# Editing a minibinder against a hydrogenase

The target was a hydrogenase, or possibly one domain of it.

Target sequence: MNKKVNSIINKYNGDKGQLVSILQDIQTEYHYLPKEALIQVSETMGIPASRVYDVATFFRAFSLEARGKHLINVCLGTACHVRGAARILEGIERDLAIKRGATTKDSKFTLETVNCMGCCAVGPAVKIDGEYFGHMSTDKVDSVLTKFE

The target's site combined nonpolar side chains (V20, V55, F58, F59, F62), a polar stretch (Q18, S21, Q24) and charged residues (R51, D54, R60). The binder, 93 residues long, faced it mainly with helices 1 and 3.

Starting design: MSRILRQLFNLAARFFLAEDDDYFTEERIAREEREMDEYLRELAAEGAENPRVRRFFDALERMVERARARGDGSRAGLELLERMARRRPEFLQ

Structure prediction before any mutation:
Amino acid sequence: MNKKVNSIINKYNGDKGQLVSILQDIQTEYHYLPKEALIQVSETMGIPASRVYDVATFFRAFSLEARGKHLINVCLGTACHVRGAARILEGIERDLAIKRGATTKDSKFTLETVNCMGCCAVGPAVKIDGEYFGHMSTDKVDSVLTKFE
Amino acid sequence: MSRILRQLFNLAARFFLAEDDDYFTEERIAREEREMDEYLRELAAEGAENPRVRRFFDALERMVERARARGDGSRAGLELLERMARRRPEFLQ
Repeated sequence: MNKKVNSIINKYNGDKGQLVSILQDIQTEYHYLPKEALIQVSETMGIPASRVYDVATFFRAFSLEARGKHLINVCLGTACHVRGAARILEGIERDLAIKRGATTKDSKFTLETVNCMGCCAVGPAVKIDGEYFGHMSTDKVDSVLTKFE
Repeated sequence: MSRILRQLFNLAARFFLAEDDDYFTEERIAREEREMDEYLRELAAEGAENPRVRRFFDALERMVERARARGDGSRAGLELLERMARRRPEFLQ
């Protein structure tokens, strides 16, 4: 982390006016903004840590929490809920040993819920990395998840 | 994020982070305003209505609010932030 963050800062010649570019490159490298990286930016560039944090939080495109390699969205819209989406969600939670809103320990999956993905006719629906899996059932959860490395 | 939005965010962050009014001479303020106008002109040329443009101005309004609440930053920096934020109607309907 230390060497890579310094390399990014040096790419912009330590220019405080490029702070957003620096943070964006850090997020590209690590897929989020690690606290340790923000502290290193603060110390290396001479910017108070609170101000680095302020800049990082103004943009919704920056993530301050580690995210999984694959993002799972379970549709909990009214039509999908009637068709058993809650049981699908529970099955995924059991299979991955996490609750919705969390990321697996191996950083492979982040599990989230959404209210409607516009695919109610094929519910219950799960979306992983832009791919839709309709007519989901609890017995399909494991086979669907194993498609993603 | 587009290249122009990245540059606008960098510019806004520079205004937000400024702590010393000595940095903002009249000559430097004029330069910063020219740079702001150039990036905004380029943003307009890319085609207007974009959710990212809305999010940029939403973030900018939060930056202005935070800077006002702190009260410990550059007065010229805050004014430049406010001037940038006031450009919102040119891009959003």

All structures and effects here came from computer prediction, and none was confirmed by experiment. Each mutant was built on, and compared with, the best design so far, called the template. Residues belong to the binder unless marked as the target's.

## Helices 1 and 3 around target F58

The first mutant, M63K, replaced a helix 3 methionine that lay against target F58. Computed binding went down. No reliable pose emerged, but a charged lysine was probably a poor partner for an aromatic face that had met a nonpolar side chain.

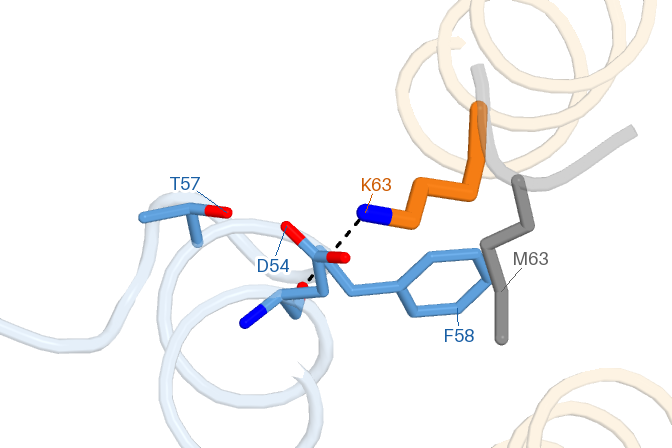
M63K beside target D54, T57 and F58, with the old side chain in gray, the new one in orange and target residues in blue. In every panel, a dashed line is a polar contact in that particular model; the discussion ignores those that don't recur across predictions.

R14A shortened a helix 1 arginine that only grazed target G17. Computed binding stayed about level. The alanine made no lasting contact, and although L17 lost target I47 and A59 lost target F58, these contacts seemed to matter little.

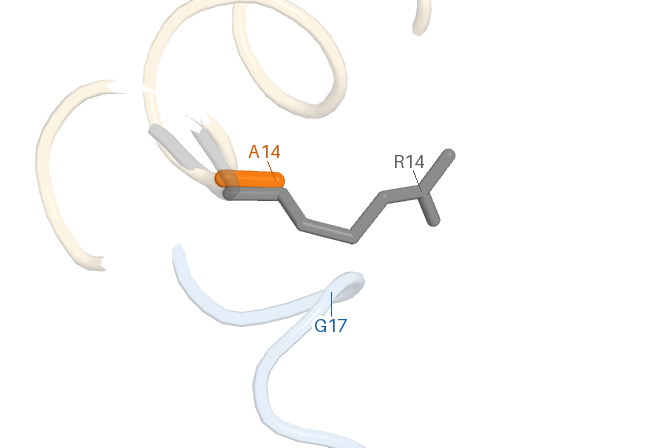
R14A near target G17.

F16I changed a helix 1 residue whose ring rested on target D54, V55 and F58 and whose backbone hydrogen-bonded to target R51. This lowered computed binding and left the pose uncertain. Isoleucine is also hydrophobic, but its branched shape likely could not cover the same surface as a flat ring.

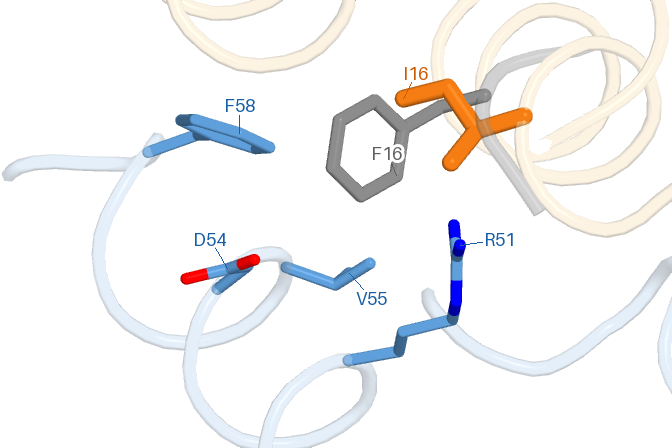
F16I, laid onto the earlier design's pose, with target R51, D54, V55 and F58.

## The loops by target R51, and helix 2

E19Q+M63V+D72Y removed the loop acids that formed salt bridges with target R51, along with the methionine on target F58. Computed binding fell, and the complex could not be placed with confidence. Lost charge pairing or valine's shorter reach may have been responsible, but the edits could not be separated.

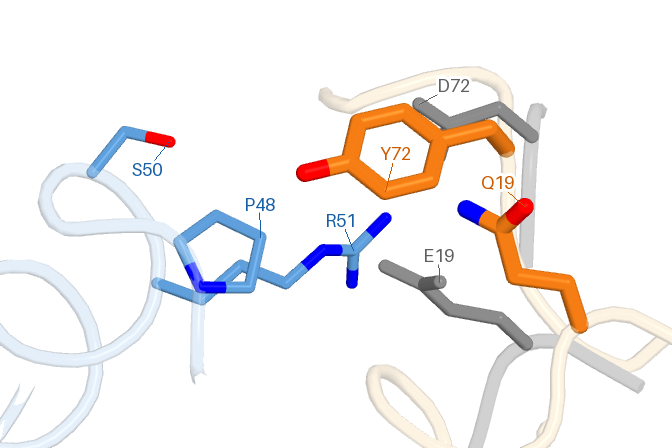
D72Y and E19Q, laid onto the earlier design's pose, near target P48, S50 and R51.

E19Y exchanged the glutamate paired with target R51 for an aromatic residue. Down went computed binding. The tyrosine lay against target P48 and R51, and R70 also came to rest on target R51. The added packing evidently did not help, perhaps because the bulky ring fitted awkwardly at this charged edge.

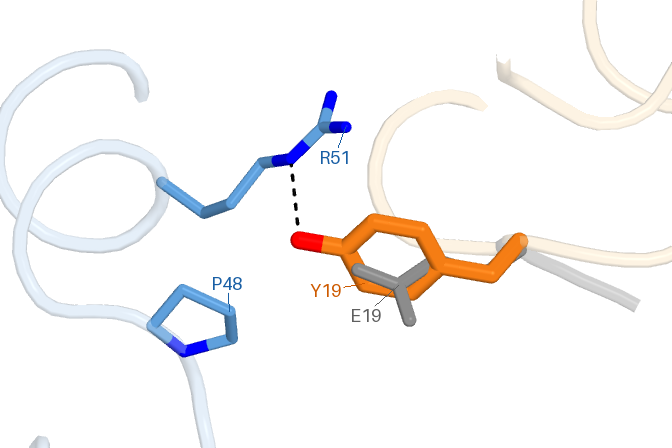
E19Y with target P48 and R51.

E42R reversed a charge on helix 2, at a position with no stable target contact. Computed binding hardly moved. The arginine also stayed clear of the target, the likely reason for the indifference, while R6 gained packing on target Q24 and A59 lost target F58.

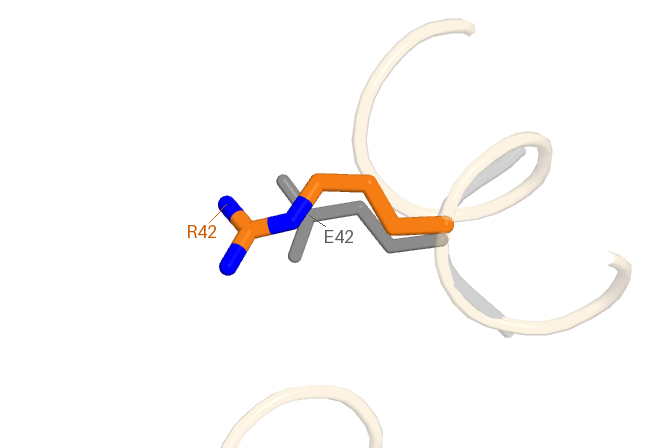
E42R, with no target residue close enough to draw.

## Helix 1, helix 3 and the connecting loops

L17R put a charge in place of the helix 1 leucine nestled against target I47, R51 and V55. The result was a drop in computed binding. With no dependable pose, the cause could only be inferred: arginine would bring positive charge near target R51 and disturb a nonpolar contact.

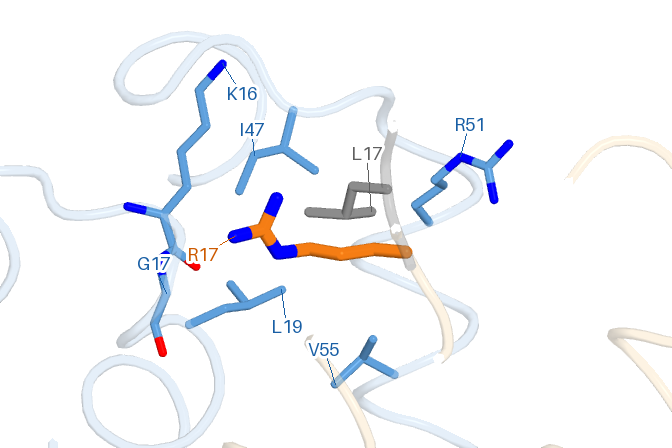
L17R among target residues including I47, R51 and V55.

A48V enlarged a loop residue that had no persistent contact with the target. Computed binding was essentially unchanged, presumably because the valine made none either.

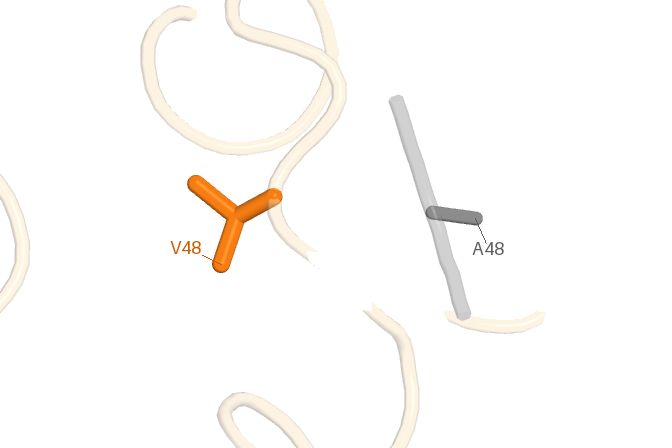
A48V, with the old binder laid onto the new pose and no target residue close enough to draw.

F16N swapped the ring on target D54, V55 and F58 for a small amide. Computed binding declined, and no trustworthy pose was found. Since both nonpolar isoleucine and polar asparagine had fallen short, the position appeared to need the breadth of a ring.

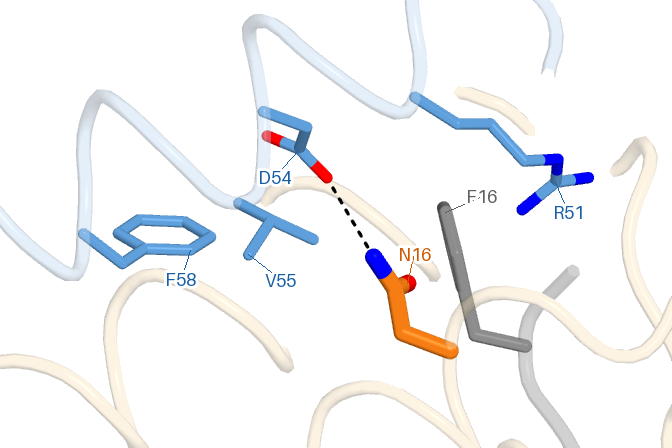
F16N with target R51, D54, V55 and F58.

M63S placed a small hydroxyl side chain where methionine had met target F58. Computed binding went down, again without a well-defined pose. Taken with lysine, serine suggested that this contact called for both length and nonpolar character.

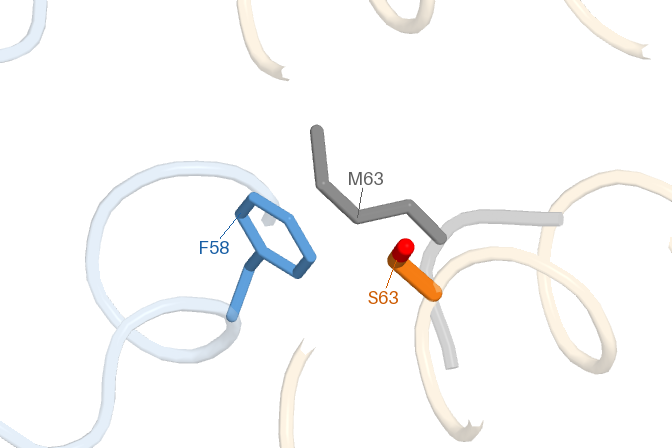
M63S beside target F58.

E19V replaced the glutamate that bridged to target R51 with a small nonpolar residue. Computed binding held steady, although the valine made no regular target contact. That salt bridge therefore looked dispensable, and the earlier loss with tyrosine more likely arose from the ring itself.

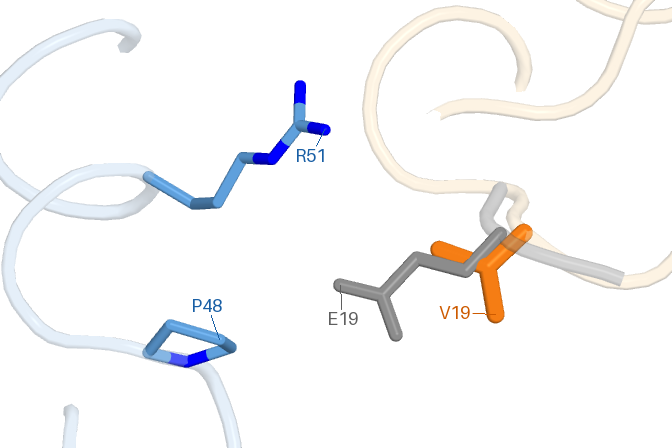
E19V near target P48 and R51.

## Along helix 1 and across to helix 3

R14P+F16V+L17M altered the arginine brushing target G17, the ring on target D54, V55 and F58, and the leucine on target I47, R51 and V55. Computed binding fell sharply, and no credible pose remained. Proline can break a helix, and valine lacked the ring that position 16 seemed to need, but no single edit could be blamed.

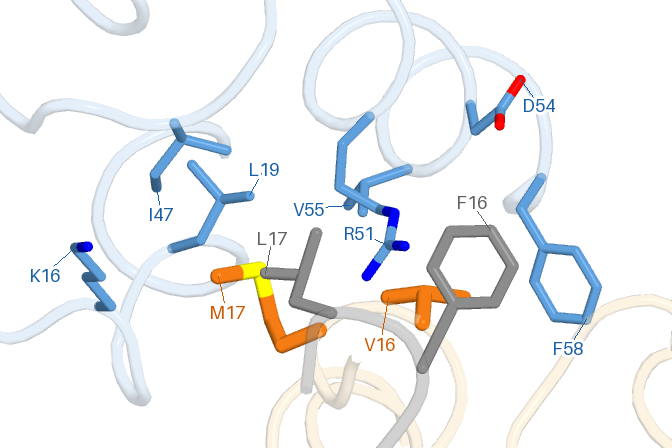
F16V and L17M among target residues including I47, R51, D54, V55 and F58.

N10Y replaced an asparagine that touched target G17 and Q18 and hydrogen-bonded to target Q18 and S21, as well as to the backbone of target V20 and S21. Computed binding dropped. The tyrosine touched only target V20, and the pose shifted: F9 reached target F62, while L17 left target I47 and A59 left target F58. The compact amide had probably anchored the helix through hydrogen bonds that tyrosine could not reproduce.

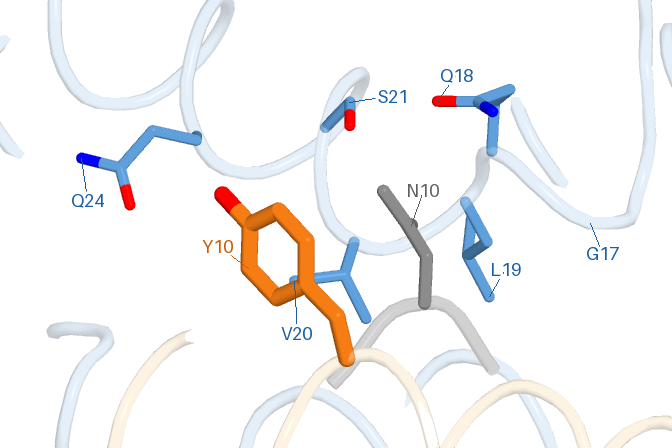
N10Y with target residues including G17, Q18, V20 and S21.

R6L changed a helix 1 arginine that leaned on target S21 and hydrogen-bonded to target Q24. Computed binding went up by a large margin, and this mutant became the template. The leucine packed against target V20 and S21. M1 also reached target F62 and R14 hydrogen-bonded to the backbone of target G17, while L17 lost target I47 and A59 lost target F58. Covering target V20 with a nonpolar side chain was likely worth more than a hydrogen bond from a flexible arginine.

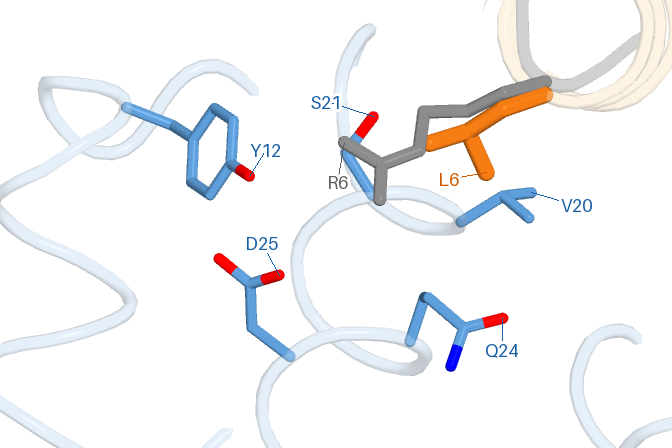
R6L with target residues including V20, S21 and Q24.

F9A trimmed the helix 1 phenylalanine that sat on target V20 and F59. Computed binding rose, so the edit joined R6L in the template. Alanine still touched both residues, suggesting that the ring had been more bulk than the spot required. Elsewhere, L6 reached target Q24, E19 regained its salt bridge with target R51, and R70 gave up its bridge to target D54 and lay near the like charge of target R51. R14 lost its hydrogen bond to target G17, and M63 lost a contact with target F59.

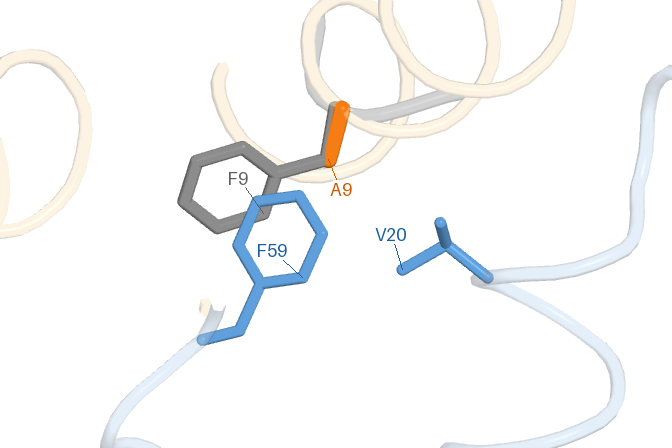
F9A against target V20 and F59.

A9R+A59R+R66Y enlarged the alanine on target V20 and F59 and the helix 3 alanine on target F58 and F59. It also replaced the arginine that bridged to target D54 and lay on target F58. Computed binding went down steeply. R9 kept the same partners, R59 touched target F58 but approached the like charge of target R60, and Y66 hydrogen-bonded to target D54 while packing on it and target F58. R62 lost its hydrogen bond to the backbone of target F58, and E19 its salt bridge. Crowding, repulsion and lost charge pairing could all have contributed.

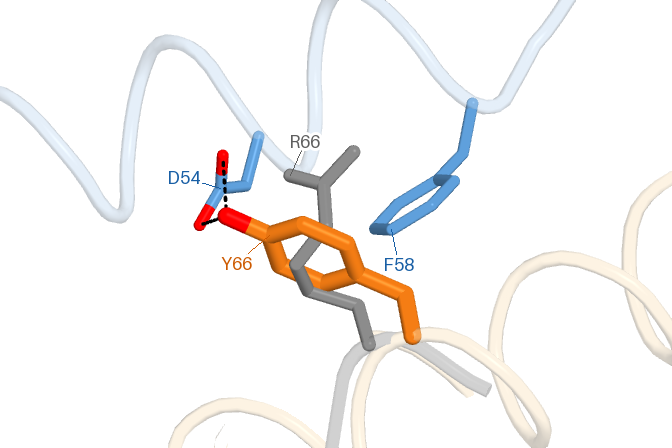
R66Y with target D54 and F58.

## Target D54 and R60, and the periphery

F16Y+A48V+R55D added a hydroxyl to the ring on target D54, V55 and F58, and changed a loop alanine and a helix 3 arginine that had no stable target contacts. Computed binding climbed, and all three edits were carried into the template. Y16 hydrogen-bonded to target D54 and packed on target D54 and F58, though no longer on target V55. D55 formed a salt bridge with target R60, and R62 no longer sat close to that like charge. L6 lost target Q24, and E19 its bridge to target R51. V48 touched nothing on the target and had been neutral alone, so the gain probably came from Y16, D55 or both.

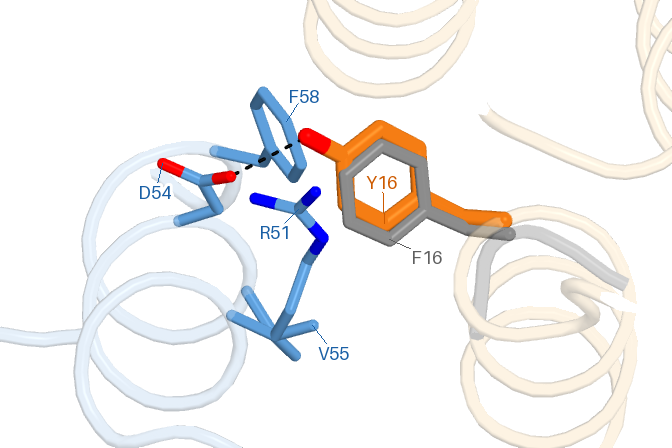
F16Y with target R51, D54, V55 and F58.

Y23K changed a loop tyrosine that made no lasting target contact. Computed binding was much the same, likely because the lysine also remained outside the interface, and the template was kept.

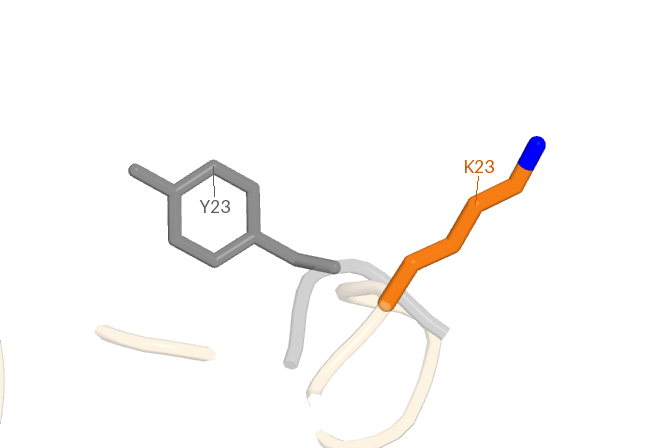
Y23K, with no target residue close enough to draw.

## The design and its site

The best design was R6L+F9A+F16Y+A48V+R55D. Its computed binding was far above that of the start, and its interface was predicted with confidence.

Final design: MSRILLQLANLAARFYLAEDDDYFTEERIAREEREMDEYLRELAAEGVENPRVRDFFDALERMVERARARGDGSRAGLELLERMARRRPEFLQ

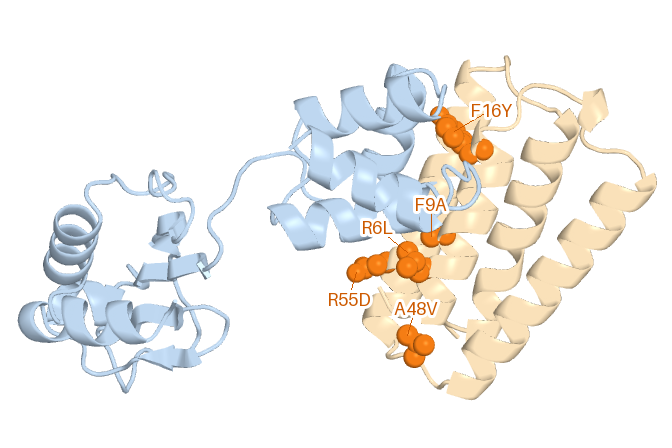
The whole final complex, with the target in pale blue, the binder in pale orange and side chains that differ from the start as orange spheres.

The predictions favored a nonpolar core held in place by specific polar contacts. On helix 1, that meant leucine at 6 and a small residue at 9 over target V20, asparagine at 10 bonding to target Q18, V20 and S21, an aromatic ring at 16 against target D54 and F58, and leucine at 17 on target V55. On helix 3, they favored methionine at 63 against target F58. Tyrosine at 16, aspartate at 55 facing target R60, and keeping A59 and R66 had support only from combined edits.

The predictions argued against lysine or serine at 63, arginine at 17, loss of the ring at 16, and bulky rings at 9, 10 or 19. Positions 23, 42 and 48, outside the interface, tolerated the edits tried but offered no computed gain on their own.